The bacterial nitrogenase cofactor biosynthesis protein NifX poses a problem of mixed chemistry. At the site considered here, helices and a strand present small aliphatic side chains, aromatic rings and charged groups, all of which a binder has to accommodate at once.

The target sequence is: MKIAFATSDNETIDQHFAQANQFAVWEIASDQASFSGLEEIEATDDNVDDKINARLKVLGDCTIIYVTQIGGPAAARLVANKIHPVKSKGEEKIEDVVDKLQQVLKNNPPPWLRRAMNK

The starting binder is a 125-residue nanobody: EVQLVESGGGVVQPGRSLRLSCAASGFFSEYTEFHWVRQAPGKGLEWIGNINYGGNTEYNPSLKSLVTISRDDSTNTLYLQMNSLRAEDTAIYYCARFEYAELLGGLLILYEVYWGKGTLVTVSS

Predicted complex (target, then binder):
Amino acid sequence: MKIAFATSDNETIDQHFAQANQFAVWEIASDQASFSGLEEIEATDDNVDDKINARLKVLGDCTIIYVTQIGGPAAARLVANKIHPVKSKGEEKIEDVVDKLQQVLKNNPPPWLRRAMNK
Amino acid sequence: EVQLVESGGGVVQPGRSLRLSCAASGFFSEYTEFHWVRQAPGKGLEWIGNINYGGNTEYNPSLKSLVTISRDDSTNTLYLQMNSLRAEDTAIYYCARFEYAELLGGLLILYEVYWGKGTLVTVSS
């Protein structure tokens, strides 16, 4: 499954969803994980819908998006597109989160996550 | 089945107060959080605030002095109190129910959002 991380430095999850100019994208499975690249977000006006649209255009095939903050409307639109936001509780390292996600996938993932992986 | 029904909208004069209600059904857990969101004509969605399972609230800083979110657990009803209403507060007001799940390491992931149908508030002299 594809996972995106809001990052300024490609090492830590340190950005708000609507303010991040780039996202690190990884392909993650129980037995492997690989960095797919940095996806840059084109600048928009301050309109919240335009900011969400710009990010969905690039991240629409992701299953999970890690951010430090996300507003309610953005979070709701992500879930409507079967993309699940996670609020990082600090400036966590991307590779540490990748390892944790592999543990979840290896050790009986919850039913909603299994469904999200198959789409 | 999860249902959210907003009520209490209507036409109101500037400077007045209005309380909106959201009747919620279904089982609530420590992973359930309720939000109020509005959409003015021709505008995007604007987040108003939320209330979590424990009754703690957060507000949009631009609205914090004008709004209060509360919950009556005996009736499963959420409220949005709005004060000193202005013409720019004219909008459709939605409640939303956010359902979280816990991942390994204590991370909370938002896996489902349920929306009400909205209630229209028109602030007009």
């Amino acid at each position: 499954m594809k996972i995106a991380f809001a990052t300024s430095d490609n090492e830590t999850i340190d950005q708000h969803f609507a303010q991040a100019n780039q996202f690190a994208v990884w392909e993650i499975a129980s037995d492997q994980a690989s960095f797919s690249g940095l996806e840059e977000i084109e600048a928009t006006d301050d309109n919240v819908d335009d900011k969400i649209n710009a990010r969905l255009k690039v991240l629409g095939d992701c299953t999970i998006i890690y951010v430090t903050q996300i507003g309610g409307p953005a979070a709701a639109r992500l879930v409507a597109n079967k993309i699940h936001p996670v609020k990082s509780k600090g400036e966590e390292k991307i590779e540490d989160v990748v390892d944790k996600l592999q543990q979840v996938l290896k050790n009986n993932p919850p039913p909603w996550l299994r469904r999200a992986m198959n789409k | 089945e999860v249902q959210l029904v907003e009520s209490g909208g209507g036409v109101v004069q500037p400077g007045r107060s209005l309380r909106l209600s959201c009747a919620a059904s279904g089982f609530f857990s420590e992973y359930t959080e309720f939000h109020w969101v509005r959409q003015a004509p021709g505008k995007g969605l604007e987040w108003i605030g939320n209330i979590n399972y424990g009754g703690n609230t957060e507000y949009n800083p631009s609205l914090k002095s004008l709004v209060t979110i509360s919950r009556d657990d005996s009736t499963n009803t959420l409220y949005l109190q709005m004060n000193s209403l202005r013409a720019e507060d004219t909008a459709i007001y939605y409640c939303a129910r956010f359902e979280y799940a816990e991942l390994l390491g204590g991370l909370l992931i938002l896996y489902e959002v349920y929306w009400g149908k909205g209630t229209l508030v028109t602030v007009s002299s």

Numbering runs sequentially along each chain and follows no antibody scheme. All structures and binding changes described here are computed predictions, not measurements.

The nanobody meets the target mainly through its CDR3 loop, while framework residues Val37, Leu45 and Trp47 rest against target Pro73. Each mutant is built on, and compared with, the best design so far, called the working design.

The first mutant combines F98I and V113T. Binder Phe98 lies against target Gly72, and binder Val113 against target Ala76 and Val79. With these mutations, the interaction is predicted to be strongly disfavoured. No reliable pose emerges. Losing a flat ring or adding a hydroxyl beside nonpolar groups could each be responsible.

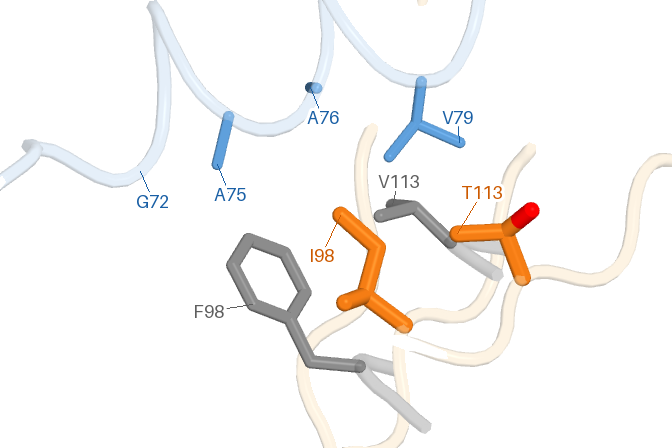
F98I and V113T near target Gly72, Ala75, Ala76 and Val79, with old side chains gray, new ones orange and target residues blue. Each close-up shows one of several predicted models, with close polar atoms joined by dashes; some don't hold up in repeat predictions, and the text doesn't count them.

L110I alters a binder leucine whose side chain meets target Ala75, Val79 and Pro85, and whose backbone hydrogen-bonds to target His84 and Pro85. Engineered into the working design, the mutation loosens predicted binding. The new contacts are uncertain, but moving the branch next to the backbone may disturb both packing and hydrogen bonds.

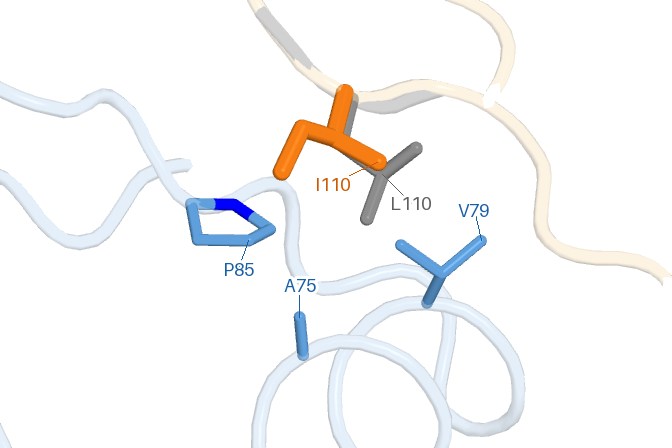
L110I beside target Ala75, Val79 and Pro85.

The next mutant pairs L110I with Y111D, which replaces a binder tyrosine resting on target Trp112. The result is expected to bind more loosely than the working design, and its placement is unresolved. Since L110I is unfavourable alone, the aspartate's own effect is unclear.

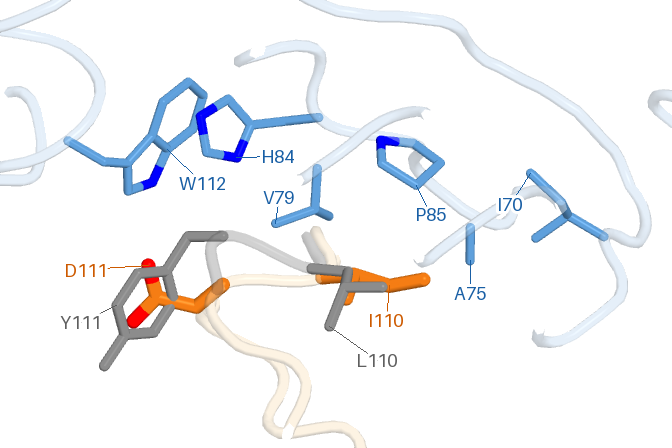
L110I and Y111D among target Ile70, Ala75, Val79, His84, Pro85 and Trp112.

L104P replaces a binder leucine that touches target Gln103 and Val104. The model predicts improved binding, and the mutation enters the working design. Binder Pro104 now meets target Lys100 and Val104, while binder Leu103 gains contact with target Val86. Proline restricts backbone rotation and may hold the loop in a shape that seats its neighbour better.

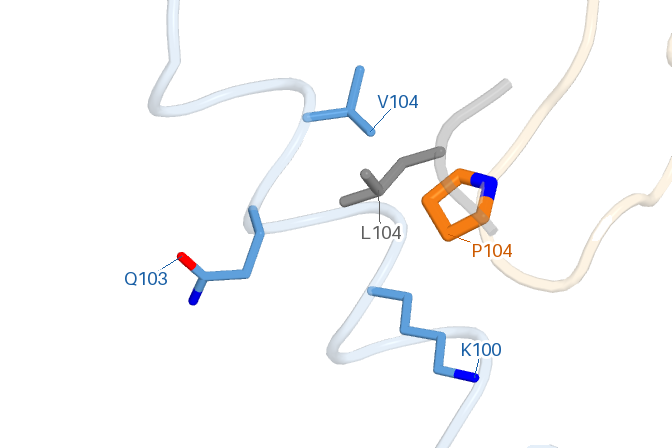
L104P beside target Lys100, Gln103 and Val104.

L108Y changes a binder leucine that only grazes target Pro85, Val86 and Lys87. Once it is in the sequence, computed affinity is higher, and the mutation is kept. The tyrosine stays just as marginal to those residues, so the contacts do not explain the gain.

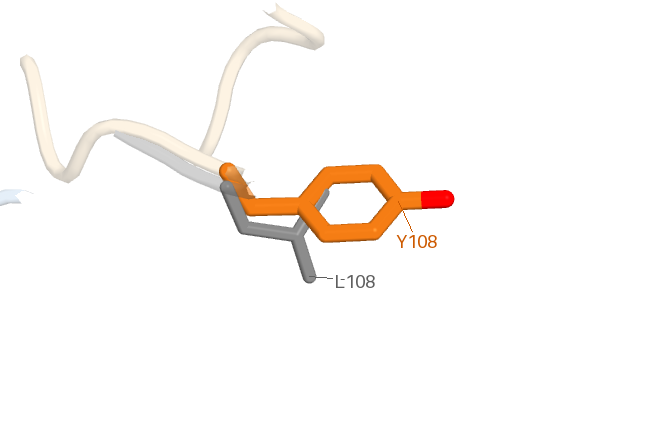
L108Y, with no target residue close enough to be drawn.

A101I and V113I enlarge two binder side chains: Ala101, on target Trp112, and Val113, on target Ala76 and Val79. The predicted consequence is greatly weakened binding. The complex cannot be modelled with confidence, and crowding at either position is plausible.

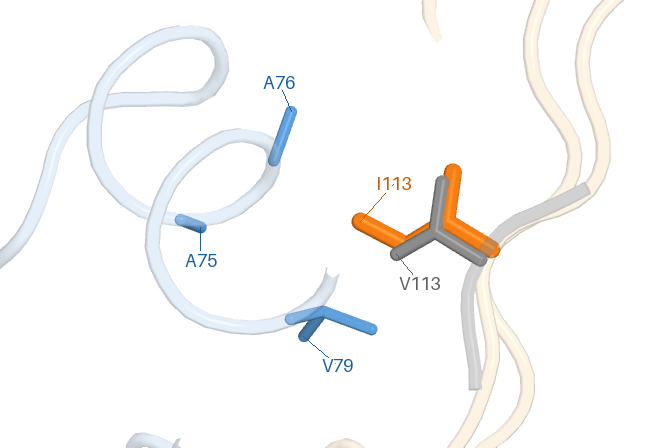
V113I near target Ala75, Ala76 and Val79.

Y111N exchanges the binder ring that lies on target Trp112 for a short amide. In this mutant, association is expected to be heavily disfavoured. No dependable geometry is available, but the tyrosine may supply packing or support for the loop that asparagine cannot.

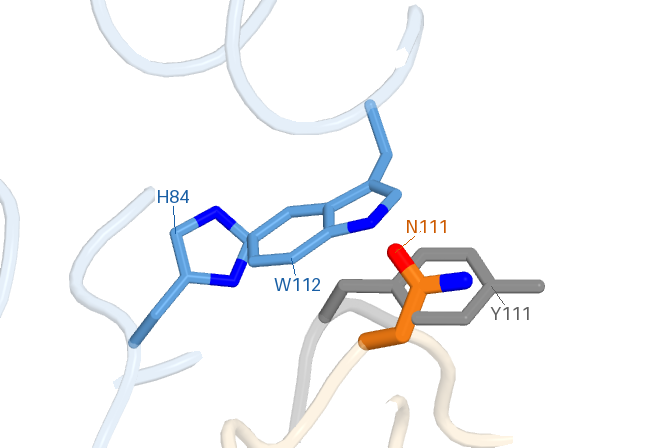
Y111N beside target His84 and Trp112.

V113I now appears alone, adding one carbon to the binder valine that touches target Ala76 and Val79. Introduced into the working design, it sharply loosens modelled binding and leaves the pose uncertain. It thus suffices for a large loss without A101I, which suggests little spare room against this helix.

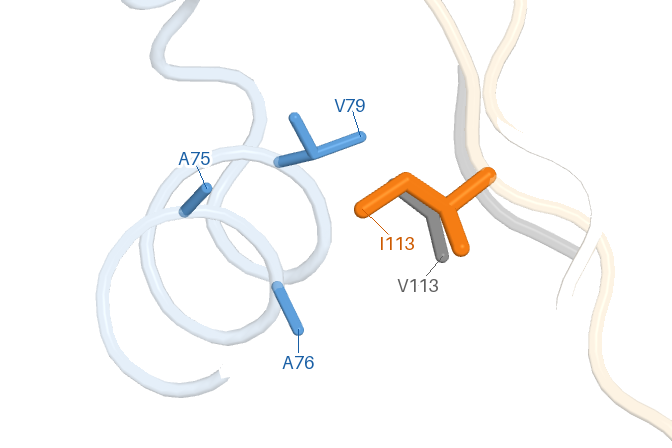
V113I facing target Ala75, Ala76 and Val79.

Under evaluation next is L110V, shortening the binder leucine set among target Ala75, Val79 and Pro85. The mutant is predicted to be a far looser binder, with no trustworthy placement. Valine branches early, as isoleucine does, and probably also lacks the reach to fill this space.

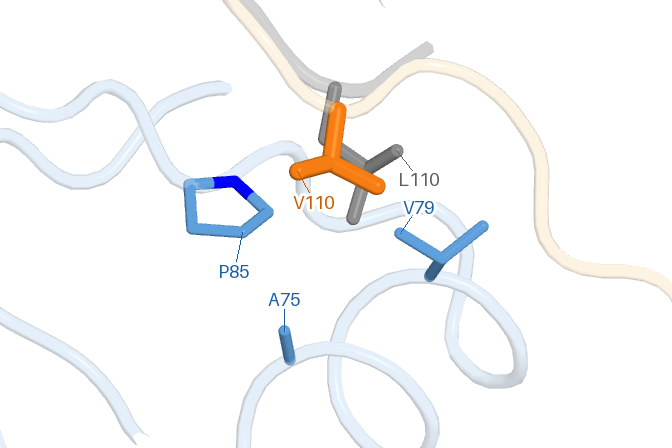
L110V beside target Ala75, Val79 and Pro85.

G105E adds an acidic side chain where binder Gly105 just brushes target Lys89 and Lys100. The model reports impaired binding. Glu105 packs against Lys100 and forms a backbone hydrogen bond with Lys89, but binder Pro104 loses its own contact with Lys100. The new interactions may come at the cost of a loop shape that glycine permits, despite the seemingly complementary charges.

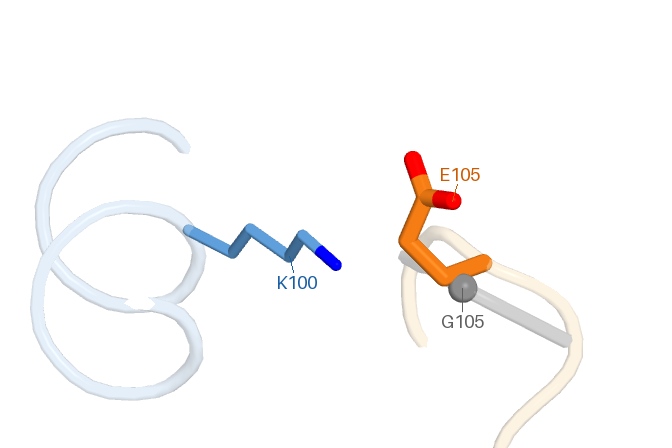
G105E next to target Lys100.

F98L removes the binder ring that, in the current working design, covers target Gly72 and Ala76. With leucine in place, expected affinity is much lower, and the contacts cannot be assigned. Glycine leaves the target backbone exposed, and a flat ring probably covers it better than a branched chain does.

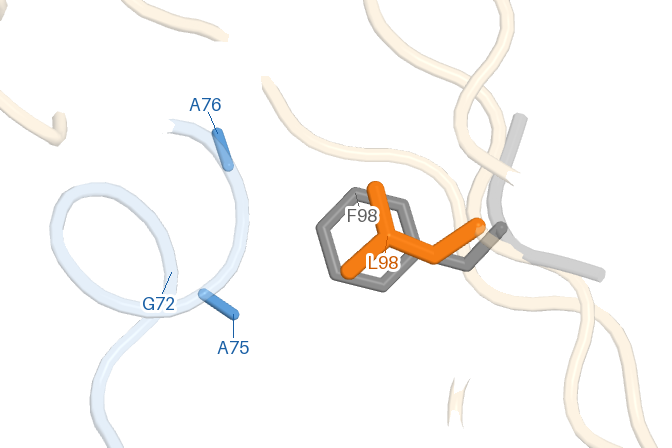
F98L near target Gly72, Ala75 and Ala76.

L110F puts a ring in place of the binder leucine contacting target Ala75, Val79 and Pro85. The computed consequence is severely weakened binding, without a credible pose. Phenylalanine is hydrophobic too, but is likely too broad and rigid for this space.

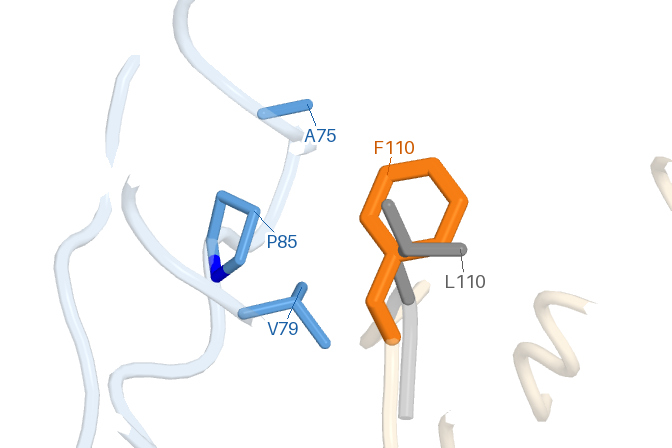
L110F beside target Ala75, Val79 and Pro85.

G105A and Y111H together alter the binder glycine skirting target Lys89 and Lys100 and the binder tyrosine on target Trp112. Under this pair, the interaction is predicted to be strongly disfavoured. Ala105 touches Lys100, and His111 still meets Trp112. Elsewhere, binder Val37 gains target Pro73, binder Phe98 trades target Ala76 for Ala75, and binder Leu103 trades target Val86 for Val104. Binder Pro104 again loses Lys100, hinting that a side chain at 105 displaces the loop, although neither mutation can be blamed alone.

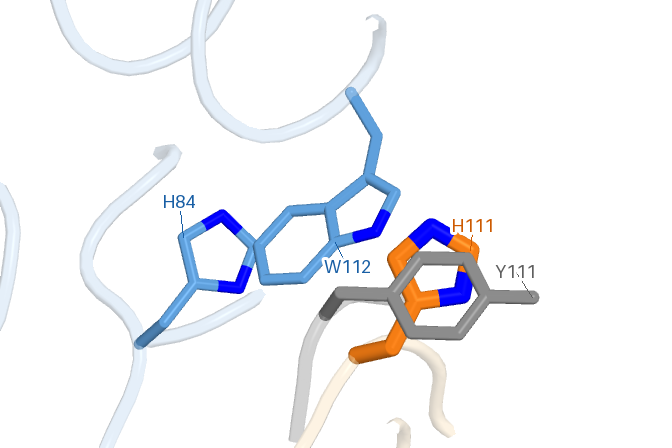
Y111H beside target His84 and Trp112.

F98Y and I109L change binder Phe98, on target Gly72 and Ala76, and binder Ile109, among target Ile64, His84, Val86 and Trp112. Built into the working design, they tighten predicted binding, and both are retained. Tyr98 lies on Gly72 and hydrogen-bonds to its backbone, while Leu109 keeps the isoleucine's partners. Binder Tyr111 and Trp115 lose their contacts with target Trp112 and Ala76, respectively. The gain could reflect the hydrogen bond, a better fit of leucine, or both.

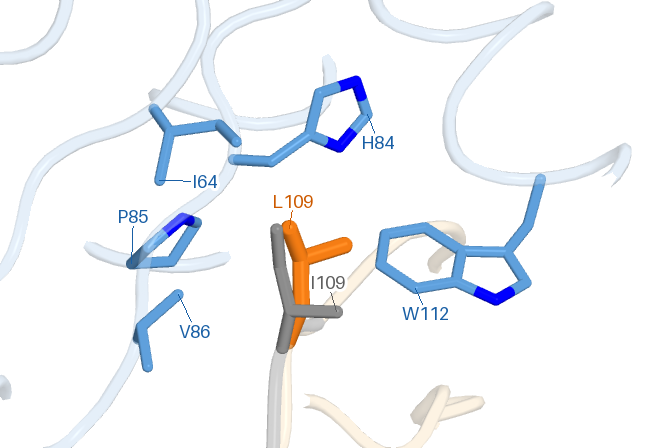
I109L among target Ile64, His84, Pro85, Val86 and Trp112.

L110M substitutes an unbranched chain for the binder leucine lodged against target Ala75, Val79 and Pro85. The resulting binder is modelled as far looser than the working design, and its position is unresolved. Methionine's flexibility and narrower shape may make it a poor match for a space that suits leucine's forked tip.

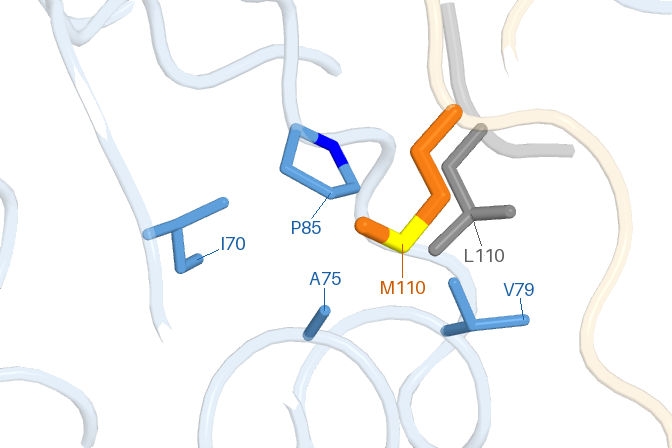
L110M near target Ile70, Ala75, Val79 and Pro85.

The best design overall carries F98Y, L104P, L108Y and I109L, and is predicted to bind far better than the starting nanobody, with a confidently modelled interface.

Its sequence is: EVQLVESGGGVVQPGRSLRLSCAASGFFSEYTEFHWVRQAPGKGLEWIGNINYGGNTEYNPSLKSLVTISRDDSTNTLYLQMNSLRAEDTAIYYCARYEYAELPGGLYLLYEVYWGKGTLVTVSS

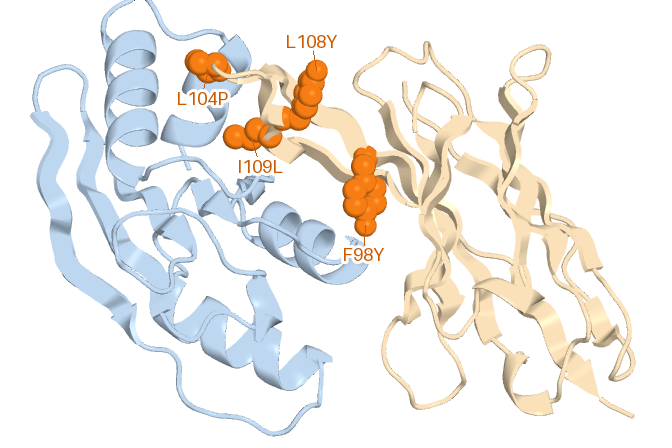
The final complex, with the target pale blue, the binder pale orange and side chains that differ from the start shown as orange spheres.

For this target, the predictions favour a largely nonpolar CDR3 of precise shape. Binder position 110 calls for leucine, packed against target Ala75, Val79 and Pro85 with its backbone bonded to the target strand. Position 113 favours valine against the helix, and 98 an aromatic ring over target Gly72. Tyrosine there does best as part of a pair with leucine at 109, which meets target Ile64, His84, Val86 and Trp112.

Proline is favoured at binder position 104, glycine at 105, and tyrosine at 108 and 111, although direct packing in the final complex accounts for neither tyrosine. Binder Ala101 and Leu103 cover target Trp112, binder Leu107 reaches target Tyr66 and its surroundings, and framework Trp47 rests on target Pro73.

The predictions argue against isoleucine, valine, phenylalanine or methionine at 110, extra bulk at 113, an aliphatic chain at 98, glutamate at 105 and a small polar residue at 111. At this site, even a conservative exchange between hydrophobic residues can carry a large predicted cost.